# Reading a charged groove: an antibody Fv against an RlpA family protein

An arginine followed by two aspartates, side by side in one loop, gives this site its character. The target is a septal ring lytic transglycosylase RlpA family protein from Azospirillaceae, and the chain shown may be one domain of it. The binder is an antibody Fv, a VH paired with a VL.

Target: MRTILAVFAVLFATFQPSVAQESQSGTVQQQGEASYFRGGQDGNTKTATGEGVDPNGNTAASRDLPLGTEATVTNKETGQSTDVRINDRGPSRDDRVIDLSKKAAEDIGMEKTGTAPVTVEADPAKQKDPRTREALEQLGEKR

Starting binder: VH: QVQLQESGPGLVAPSQSLSITCTVSGFSLTDYSVNWVRQPPGKGLEWLGMISDDGDTSYNSALKSRLSISKDNSKSQVFLKMNSLHTDDTARYYCARSRLGFFGYWGQGTTVTVSS VL: DIVLTQSPASLSASVGETVTITCRASGNLRGRLAWYQQKQGKSPQLLVYYANVLADGVPSRFSGSGSGTQYSLKINSLQPDDFGSYYCQHKYDDIFTFGGGTKLEIK

Co-folded model of the target and the binder:
Amino acid sequence: MRTILAVFAVLFATFQPSVAQESQSGTVQQQGEASYFRGGQDGNTKTATGEGVDPNGNTAASRDLPLGTEATVTNKETGQSTDVRINDRGPSRDDRVIDLSKKAAEDIGMEKTGTAPVTVEADPAKQKDPRTREALEQLGEKR
Amino acid sequence: QVQLQESGPGLVAPSQSLSITCTVSGFSLTDYSVNWVRQPPGKGLEWLGMISDDGDTSYNSALKSRLSISKDNSKSQVFLKMNSLHTDDTARYYCARSRLGFFGYWGQGTTVTVSS
Amino acid sequence: DIVLTQSPASLSASVGETVTITCRASGNLRGRLAWYQQKQGKSPQLLVYYANVLADGVPSRFSGSGSGTQYSLKINSLQPDDFGSYYCQHKYDDIFTFGGGTKLEIK
């Protein structure tokens, strides 16, 4: 015989990680793991923007940042940073926030480790495309 | 709103099995991992295991032979089973959602007492 | 196997004091460390993740620091609501590990 069925009173913690938003200056910031792609796919594979997959480009995949976003990725272990343009979607793993080109991974010193803890920052004011800026502003406001 | 709620038996005899259900709302089990954590009275937190968004499991190596975690995505439920209970398994049992490798949302927990 | 050793195991302090709790790891965590607060009779709550990032809604008097095998949680200007237990936690390869905890008591 089961002794107790507790009626659960809902208690929401005030302490929550924020993945898509941290902004005191309007900058969208994400914390998480980076991985990188090395190529090895069919040369006919296209990114979400319609570009060919290029491991030597300054590009990355993101689940949440608007396509076309220019973002800075900082490796928290090395302190090195690089700028990337978001041209694809992913990665699928729930602990990862960005999948870098091989070149971008090399720029921040993570190619030997395969992954690294990173901060990803995207400032709406620094976007060249007004539509990308507006989409990034809307992403920041939903938080 | 994200919520997790544990439901368990309260009192269980030694050598029996424990079954606890975590019912979630405000998110899909196909998007997030759920973890089980226990805390014996007056003691620290001990991670038991996880079921990932795609259904893969991992377990605390010291307890793995006695643990089973499963889920039903359509019912928004995660299940913990622990066999061959000892009095040392007396604890408050929590389920917690993880993303990015950290536990941002916790249930209230349910107390399980293992006693004759 | 990563082992997390917290110190001190317990600590008495007065309101308004500044305290530091440490978490030492048996291997390099690469900054993948979180801190939780648990008040008596309540569920744990996330304070800090990735060593030094405050969770939403956490007061700025909390701060995390450290790298490699040594990590700290600092609480400036203790408030009555800060007394309770504190845990560090690490994830590696889908295995999660907690430290043994630090109980912070009012002096």

Numbering runs sequentially along each chain. Everything below, from structures to the effects of mutations, is a plausible but untested prediction computed from a structural model.

The loop in question holds the target's R93, D94 and D95. Nearby lie more charges, E33, R63, K76 and E77, and the polar Q31 and T115. In the starting model, VH reaches D94 through S33 and the CDR-H3 residues R99 and L100. VL covers the other side: R30 forms a salt bridge with E77, R32 forms one with E33, Y50 lies over Q31, G32, E33 and P117, and K91 pairs with D95. This design is the first baseline.

## Trial 1: VL, G to M at position 31

The mutation places methionine in CDR-L1, between the two arginines. Predicted binding is improved, and the variant becomes the baseline. G31 has no side chain and no steady contact with the target, whereas M31 rests against the target's E77. The gain may come from the added nonpolar surface. The modelled pose also shifts, and VH S33 loses its hydrogen bond to D94, so the improvement is not free of cost.

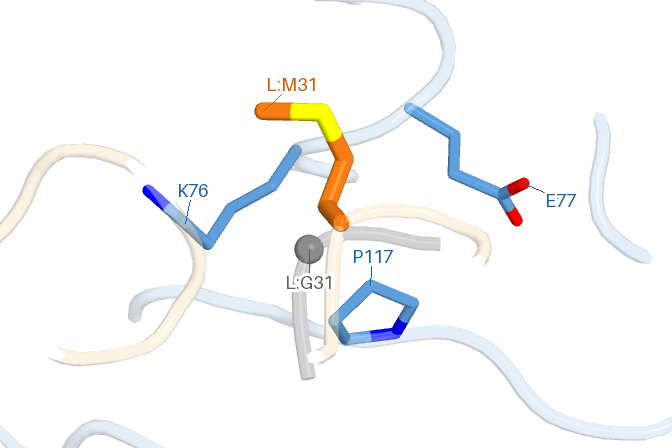
VL G to M at position 31, with the old side chain gray, the new one orange and the target's K76, E77 and P117 blue. Here and below, any dashes link polar atoms that lie close in one sampled model; the description keeps to bonds found in a majority of the models.

## Trial 2: VL, R to Y at position 30

Next to the new methionine, this mutation exchanges a charged CDR-L1 side chain for an aromatic one. The variant ranks far lower, and the baseline stays. R30 contacts the target's E77 and T113, with a salt bridge to E77 and hydrogen bonds to T113 and the backbone of T115. Tyrosine is uncharged and cannot replace that salt bridge, which may contribute to the drop. The model gives Y30 no reliable placement, so its own contacts cannot be read.

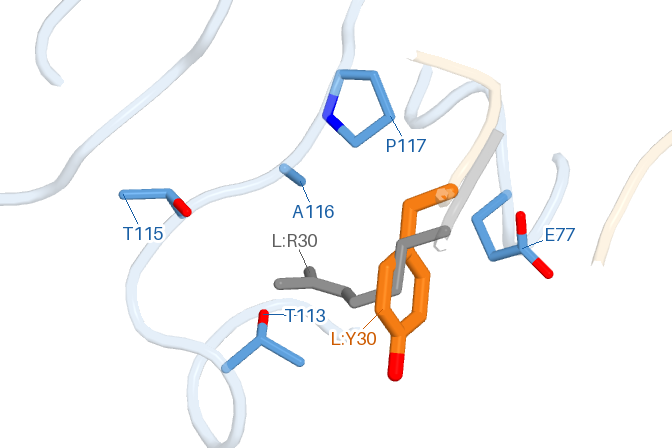
VL R to Y at position 30, shown with the target's E77, T113, T115, A116 and P117.

## Trial 3: VL, R to S at position 32

Here the other CDR-L1 arginine becomes a small polar residue. The predicted effect is strongly negative, and the baseline is kept. R32 holds a salt bridge with the target's E33. Serine is short and neutral, so the likely reason is that E33 loses its charged partner. The position of S32 itself is not predicted reliably.

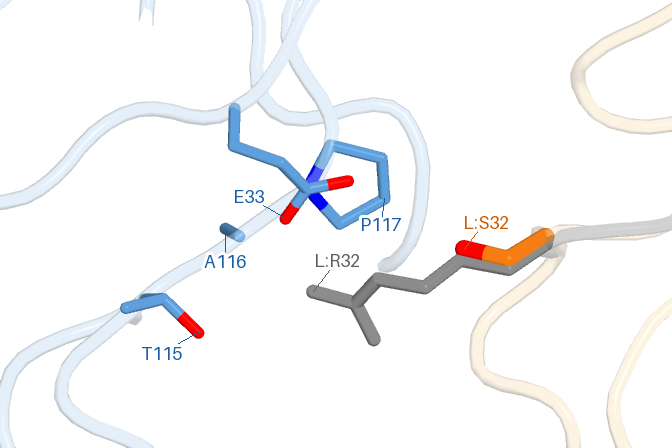
VL R to S at position 32, laid onto the earlier design's pose, with the target's E33, T115, A116 and P117.

## Trial 4: VH, Y to S at position 32, with VL, Y to W at position 49

One mutation shortens a CDR-H1 side chain; the other swaps one aromatic framework residue for another. Predicted binding is essentially unchanged, so the baseline stays. Both Y32 and S32 make only marginal contact with the target's D94, and W49 lies against Q31 just as Y49 does. Keeping an aromatic ring at 49 may be why that contact survives. The pair was tested together, so small opposing effects could be hidden.

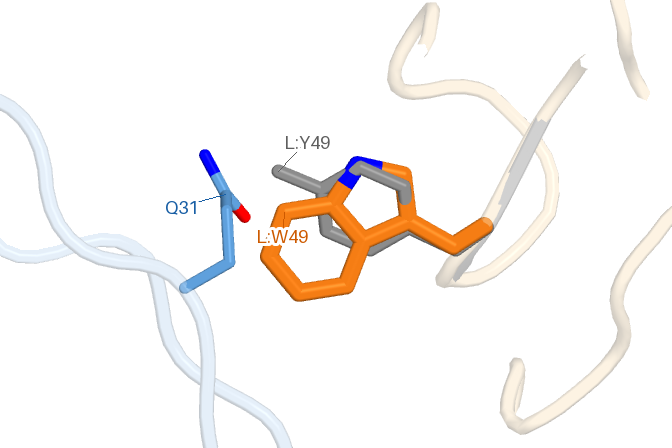
VL Y to W at position 49 near the target's Q31, with the old binder laid onto the new pose.

## Trial 5: VH, R to L at position 99

This CDR-H3 mutation replaces a positive charge with a nonpolar side chain. The variant is predicted to bind better and becomes the baseline. Neither R99 in the previous baseline nor L99 has a steady target contact, so direct contacts do not explain the gain. One possibility is relief from repulsion, since R99 lay near the target's R63 in the starting model. The pose shifts too: the S33 backbone and S98 now hydrogen-bond to D94, and VL K91 forms a salt bridge with E33, while M31 gives up its contact with E77.

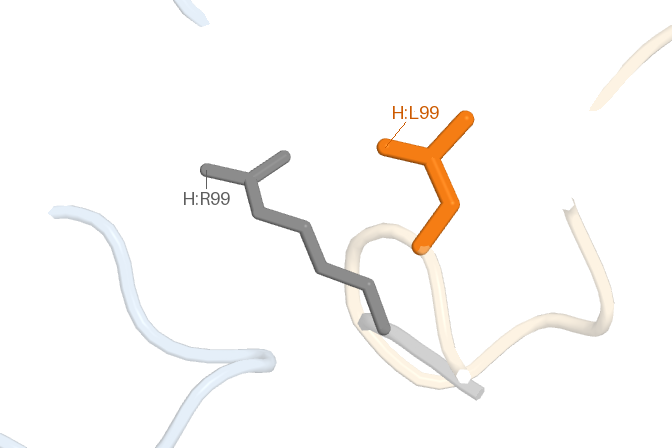
VH R to L at position 99, with the old binder laid onto the new pose and no target residue close enough to be drawn.

## Trial 6: VH, S to E at position 98, with VL, D to E at position 93

Both mutations leave a glutamate, one in CDR-H3 and one in CDR-L3. The pair ranks far lower, and the baseline stands. S98 hydrogen-bonds to the target's D94, while VL D93 has no steady contact. A glutamate at 98 would bring negative charge towards D94 and D95, a plausible source of repulsion. Neither new side chain is placed reliably, and the two effects cannot be separated.

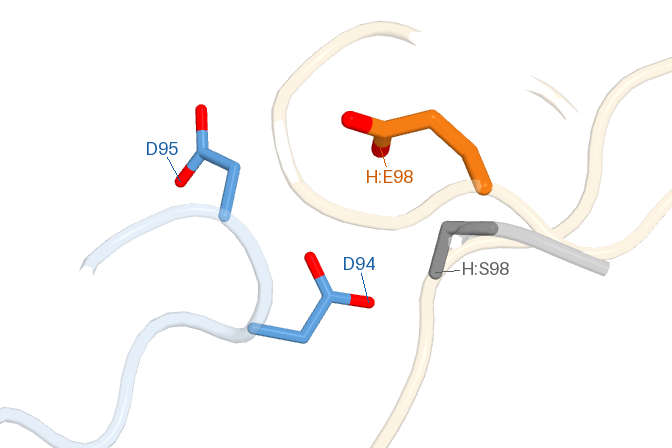
VH S to E at position 98, laid onto the earlier design's pose, with the target's D94 and D95.

## Trial 7: VH, D to E at position 54

This CDR-H2 mutation lengthens an acidic side chain and keeps its charge. Predicted binding is unchanged, and the baseline remains. Neither D54 nor E54 makes a steady contact with the target, which fits the flat result.

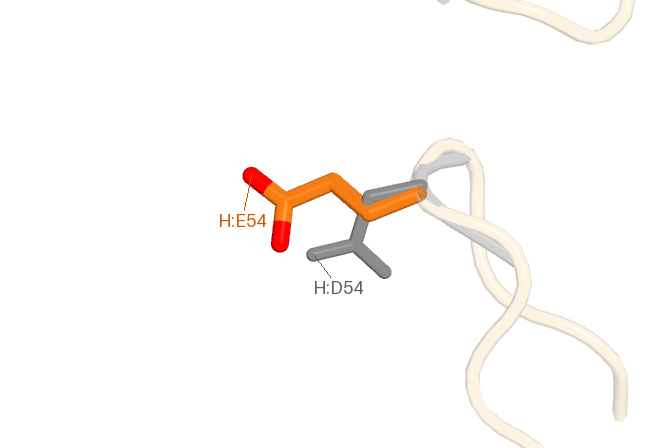
VH D to E at position 54, with the old binder laid onto the new pose and no target residue close enough to be drawn.

## Trial 8: VH, D to Y at position 31, with VL, Y to P at position 49

A CDR-H1 aspartate becomes aromatic while a framework tyrosine becomes proline. The combination is predicted to bind far worse, and the baseline holds. On paper Y31 gains a good deal: it lies against the target's R63, hydrogen-bonds to it through its backbone, and hydrogen-bonds to D64. P49, however, loses even the marginal contact Y49 had with Q31, and VL K91 loses its salt bridge with E33. Losing that charge pair may outweigh the new contacts, but the trial cannot say which mutation is to blame.

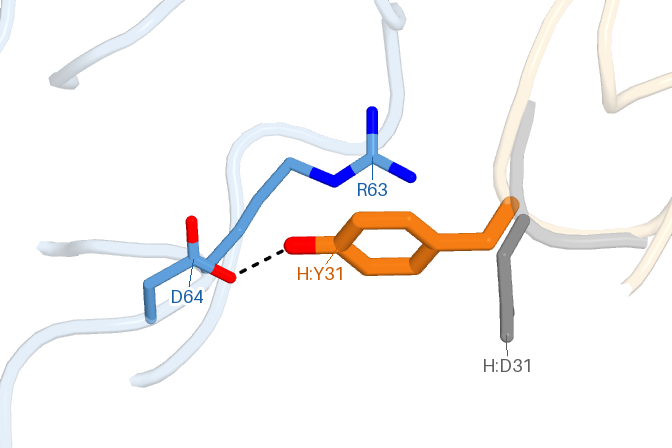
VH D to Y at position 31 near the target's R63 and D64, with the old binder laid onto the new pose.

## Trial 9: VH, L to H at position 100, with VL, R to F at position 30

Histidine enters CDR-H3, and phenylalanine replaces the CDR-L1 arginine. Predicted binding is about the same, so the baseline stays. F30 still lies against the target's E77 but gives up the salt bridge and hydrogen bonds of R30. H100 hydrogen-bonds to D94 through its backbone, where L100 made only light contacts. That bond may offset some of the loss, though the contacts do not settle it. Tyrosine at position 30 did far worse on its own, so losing the arginine's charge cannot be the whole story there.

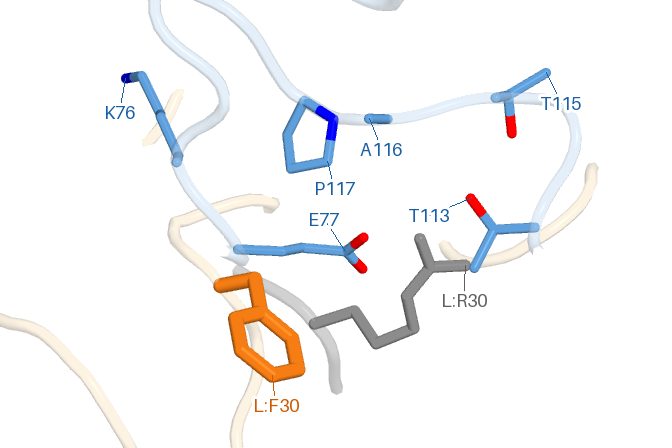
VL R to F at position 30, with the target's K76, E77, T113, T115, A116 and P117.

## Trial 10: VL, R to A at position 32

Alanine removes nearly all of the side chain at this CDR-L1 position. The variant ranks far lower, and the baseline is retained. R32 lies against the target's E33, forms a salt bridge with it and hydrogen-bonds to T115; alanine's side chain can do neither of the last two. As with serine here, the missing positive charge is the likeliest reason. A32 has no reliable modelled placement.

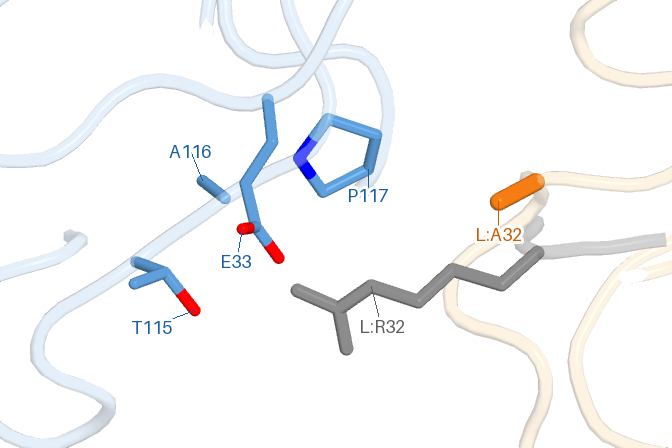
VL R to A at position 32, with the target's E33, T115, A116 and P117.

## Trial 11: VL, D to V at position 56

At the end of CDR-L2, this mutation trades a charge for a nonpolar side chain. Predicted binding is reduced, and the baseline is unchanged. D56 has no steady target contact, and V56 only grazes F15. VH L100 even gains a contact with D95 as the pose shifts. The contacts therefore do not explain the loss.

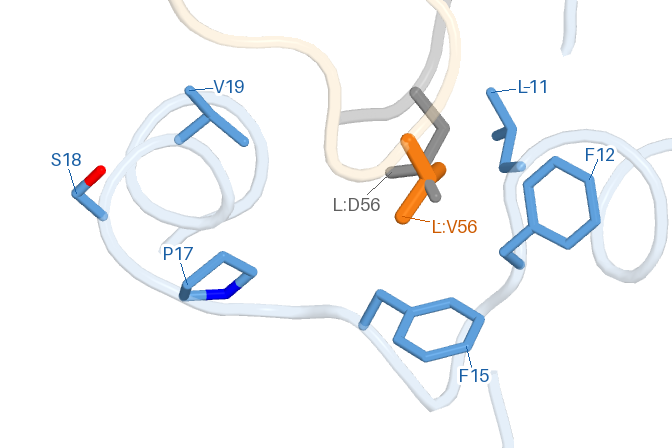
VL D to V at position 56, with the target's L11, F12, F15, P17, S18 and V19.

## Trial 12: VH, Y to K at position 32 and D to E at position 54

CDR-H1 receives a positive charge, and the CDR-H2 acid is lengthened. Predicted binding is improved, and the double mutant becomes the baseline. K32 touches the target's D94 only lightly, as Y32 did, and E54 just reaches S92. The D54E change had no predicted effect alone on this same baseline, which points to K32, by itself or in combination. Attraction between lysine and the acidic D94 is a reasonable explanation.

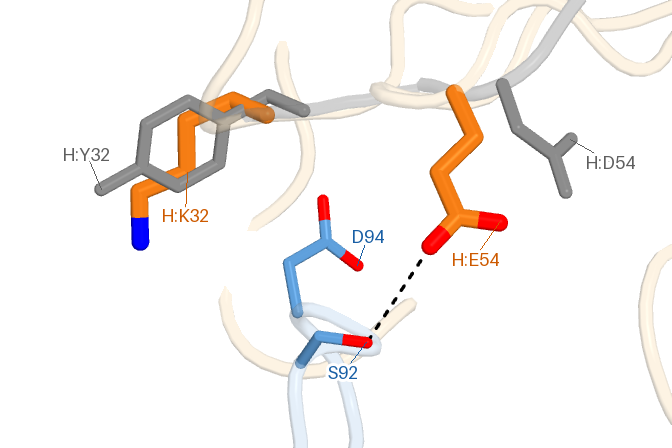
VH Y to K at position 32 and D to E at position 54, with the target's S92 and D94.

## Trial 13: VH, K to L at position 32 and S to Y at position 98

The new lysine gives way to leucine, and a small CDR-H3 residue becomes a large aromatic one. The pair is predicted to bind worse, so the baseline stays. Both L32 and Y98 rest more firmly against the target's D94 than the residues they replace. More contact does not help here, perhaps because a nonpolar leucine cannot satisfy an acid as lysine can. The share due to Y98 is unknown.

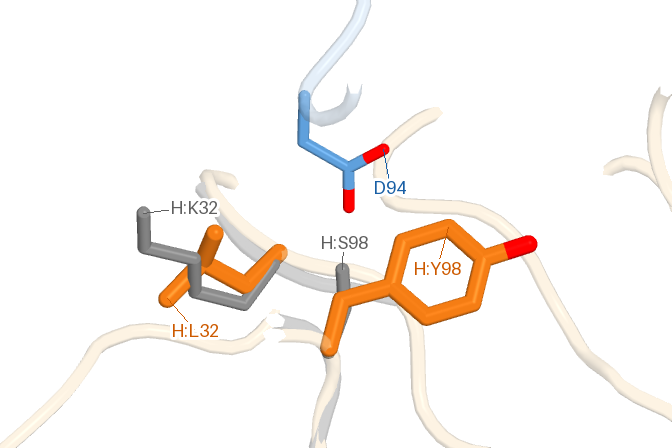
VH K to L at position 32 and S to Y at position 98 near the target's D94, with the old binder laid onto the new pose.

## Trial 14: VH, S to Y at position 98, with VL, N to E at position 52

Tyrosine appears again in CDR-H3, now alongside an acidic residue in CDR-L2. Predicted binding is reduced, and the baseline is kept. E52 replaces the hydrogen bond from N52 to the target's K76 with a salt bridge, and Y98 lies against D94 and D95. Against these gains, the binder's own D94 in VL comes close to the target's D95, where like charges may repel. The two mutations' effects remain entangled.

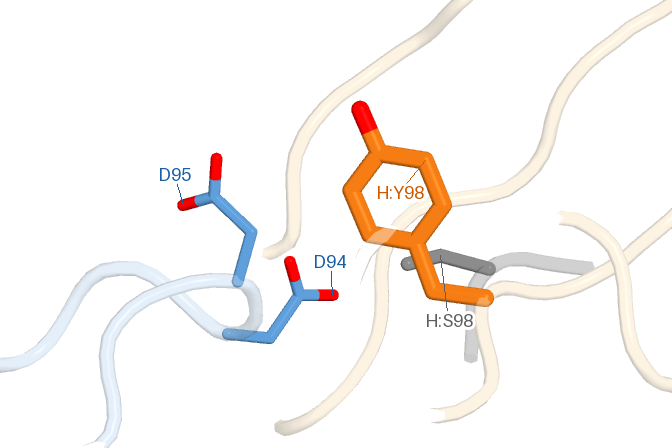
VH S to Y at position 98, with the target's D94 and D95.

## Trial 15: VH, D to P at position 31 and L to T at position 100

Proline enters CDR-H1, and a polar residue replaces leucine in CDR-H3. The predicted effect is positive, and this variant becomes the baseline. D31 only brushed the target's D94, and P31 has no steady contact. L100 made light contacts with Q31, D94, D95 and V97, whereas the T100 side chain hydrogen-bonds to the backbone of Q31. That polar contact may help, as may removing an acid near D94; the trial does not separate them.

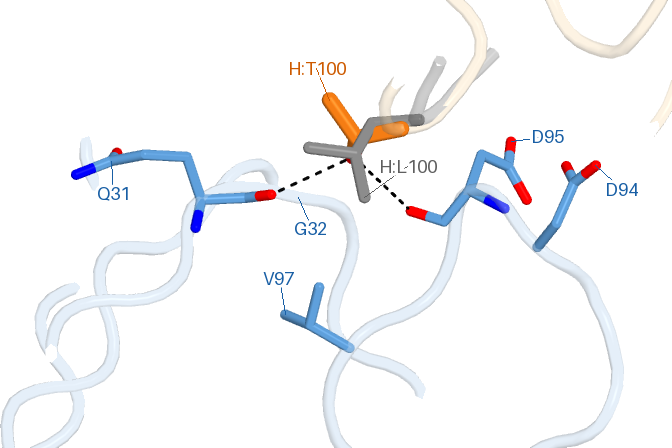
VH L to T at position 100, with the target's Q31, G32, D94, D95 and V97.

## The design that emerges

The last baseline is the best design overall, and it is predicted to bind far better than the start. It carries VL G31M and VH R99L, Y32K, D54E, D31P and L100T.

Final binder: VH: QVQLQESGPGLVAPSQSLSITCTVSGFSLTPKSVNWVRQPPGKGLEWLGMISDEGDTSYNSALKSRLSISKDNSKSQVFLKMNSLHTDDTARYYCARSLTGFFGYWGQGTTVTVSS VL: DIVLTQSPASLSASVGETVTITCRASGNLRMRLAWYQQKQGKSPQLLVYYANVLADGVPSRFSGSGSGTQYSLKINSLQPDDFGSYYCQHKYDDIFTFGGGTKLEIK

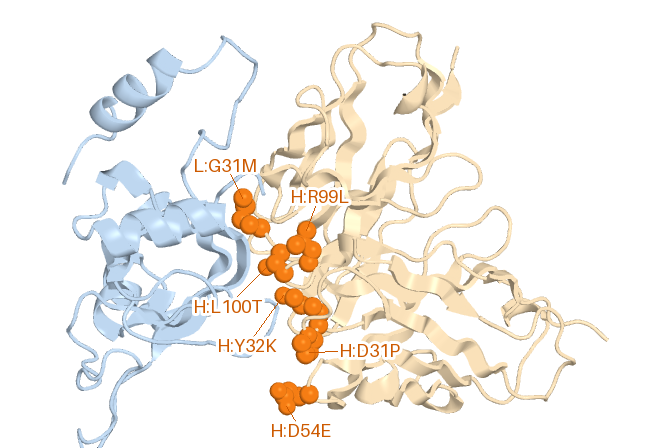
The whole final complex, with the target pale blue, the binder pale orange and the side chains that differ from the start as orange spheres.

## What this target wants from a binder

The predictions favor meeting each charge with its opposite. The clearest case is VL position 32, where arginine faces the target's E33 and both small neutral replacements are predicted to be far worse. K91 in VL, modelled in a salt bridge with D95, fits the same pattern but was never mutated.

Position 30 in VL is less certain. Arginine is modelled with good contacts to E77 and T115, and tyrosine is predicted to be far worse, yet phenylalanine is tolerated alongside a histidine at VH 100. Between the arginines, methionine is favored over glycine.

On the VH side, D94 appears to prefer a lysine at position 32 and a small serine at 98. Glutamate and tyrosine at 98 both accompany poorer predictions, though always with a second mutation. Position 99 favors leucine over arginine, and position 100 seems to suit threonine, with the credit shared with proline at 31.

The Y50 ring in VL spans Q31, E33 and P117 in the final model, and N52 hydrogen-bonds to K76; keeping both is sensible. At VL 49 an aromatic residue looks safer than proline, though proline was tried only alongside another mutation. At VL 56 aspartate is favored over valine, for reasons the contacts do not show.

What the predictions advise against, then, is stripping the charge from VL 32, adding acids beside D94 and D95, and assuming that a larger side chain with more contacts will improve predicted binding.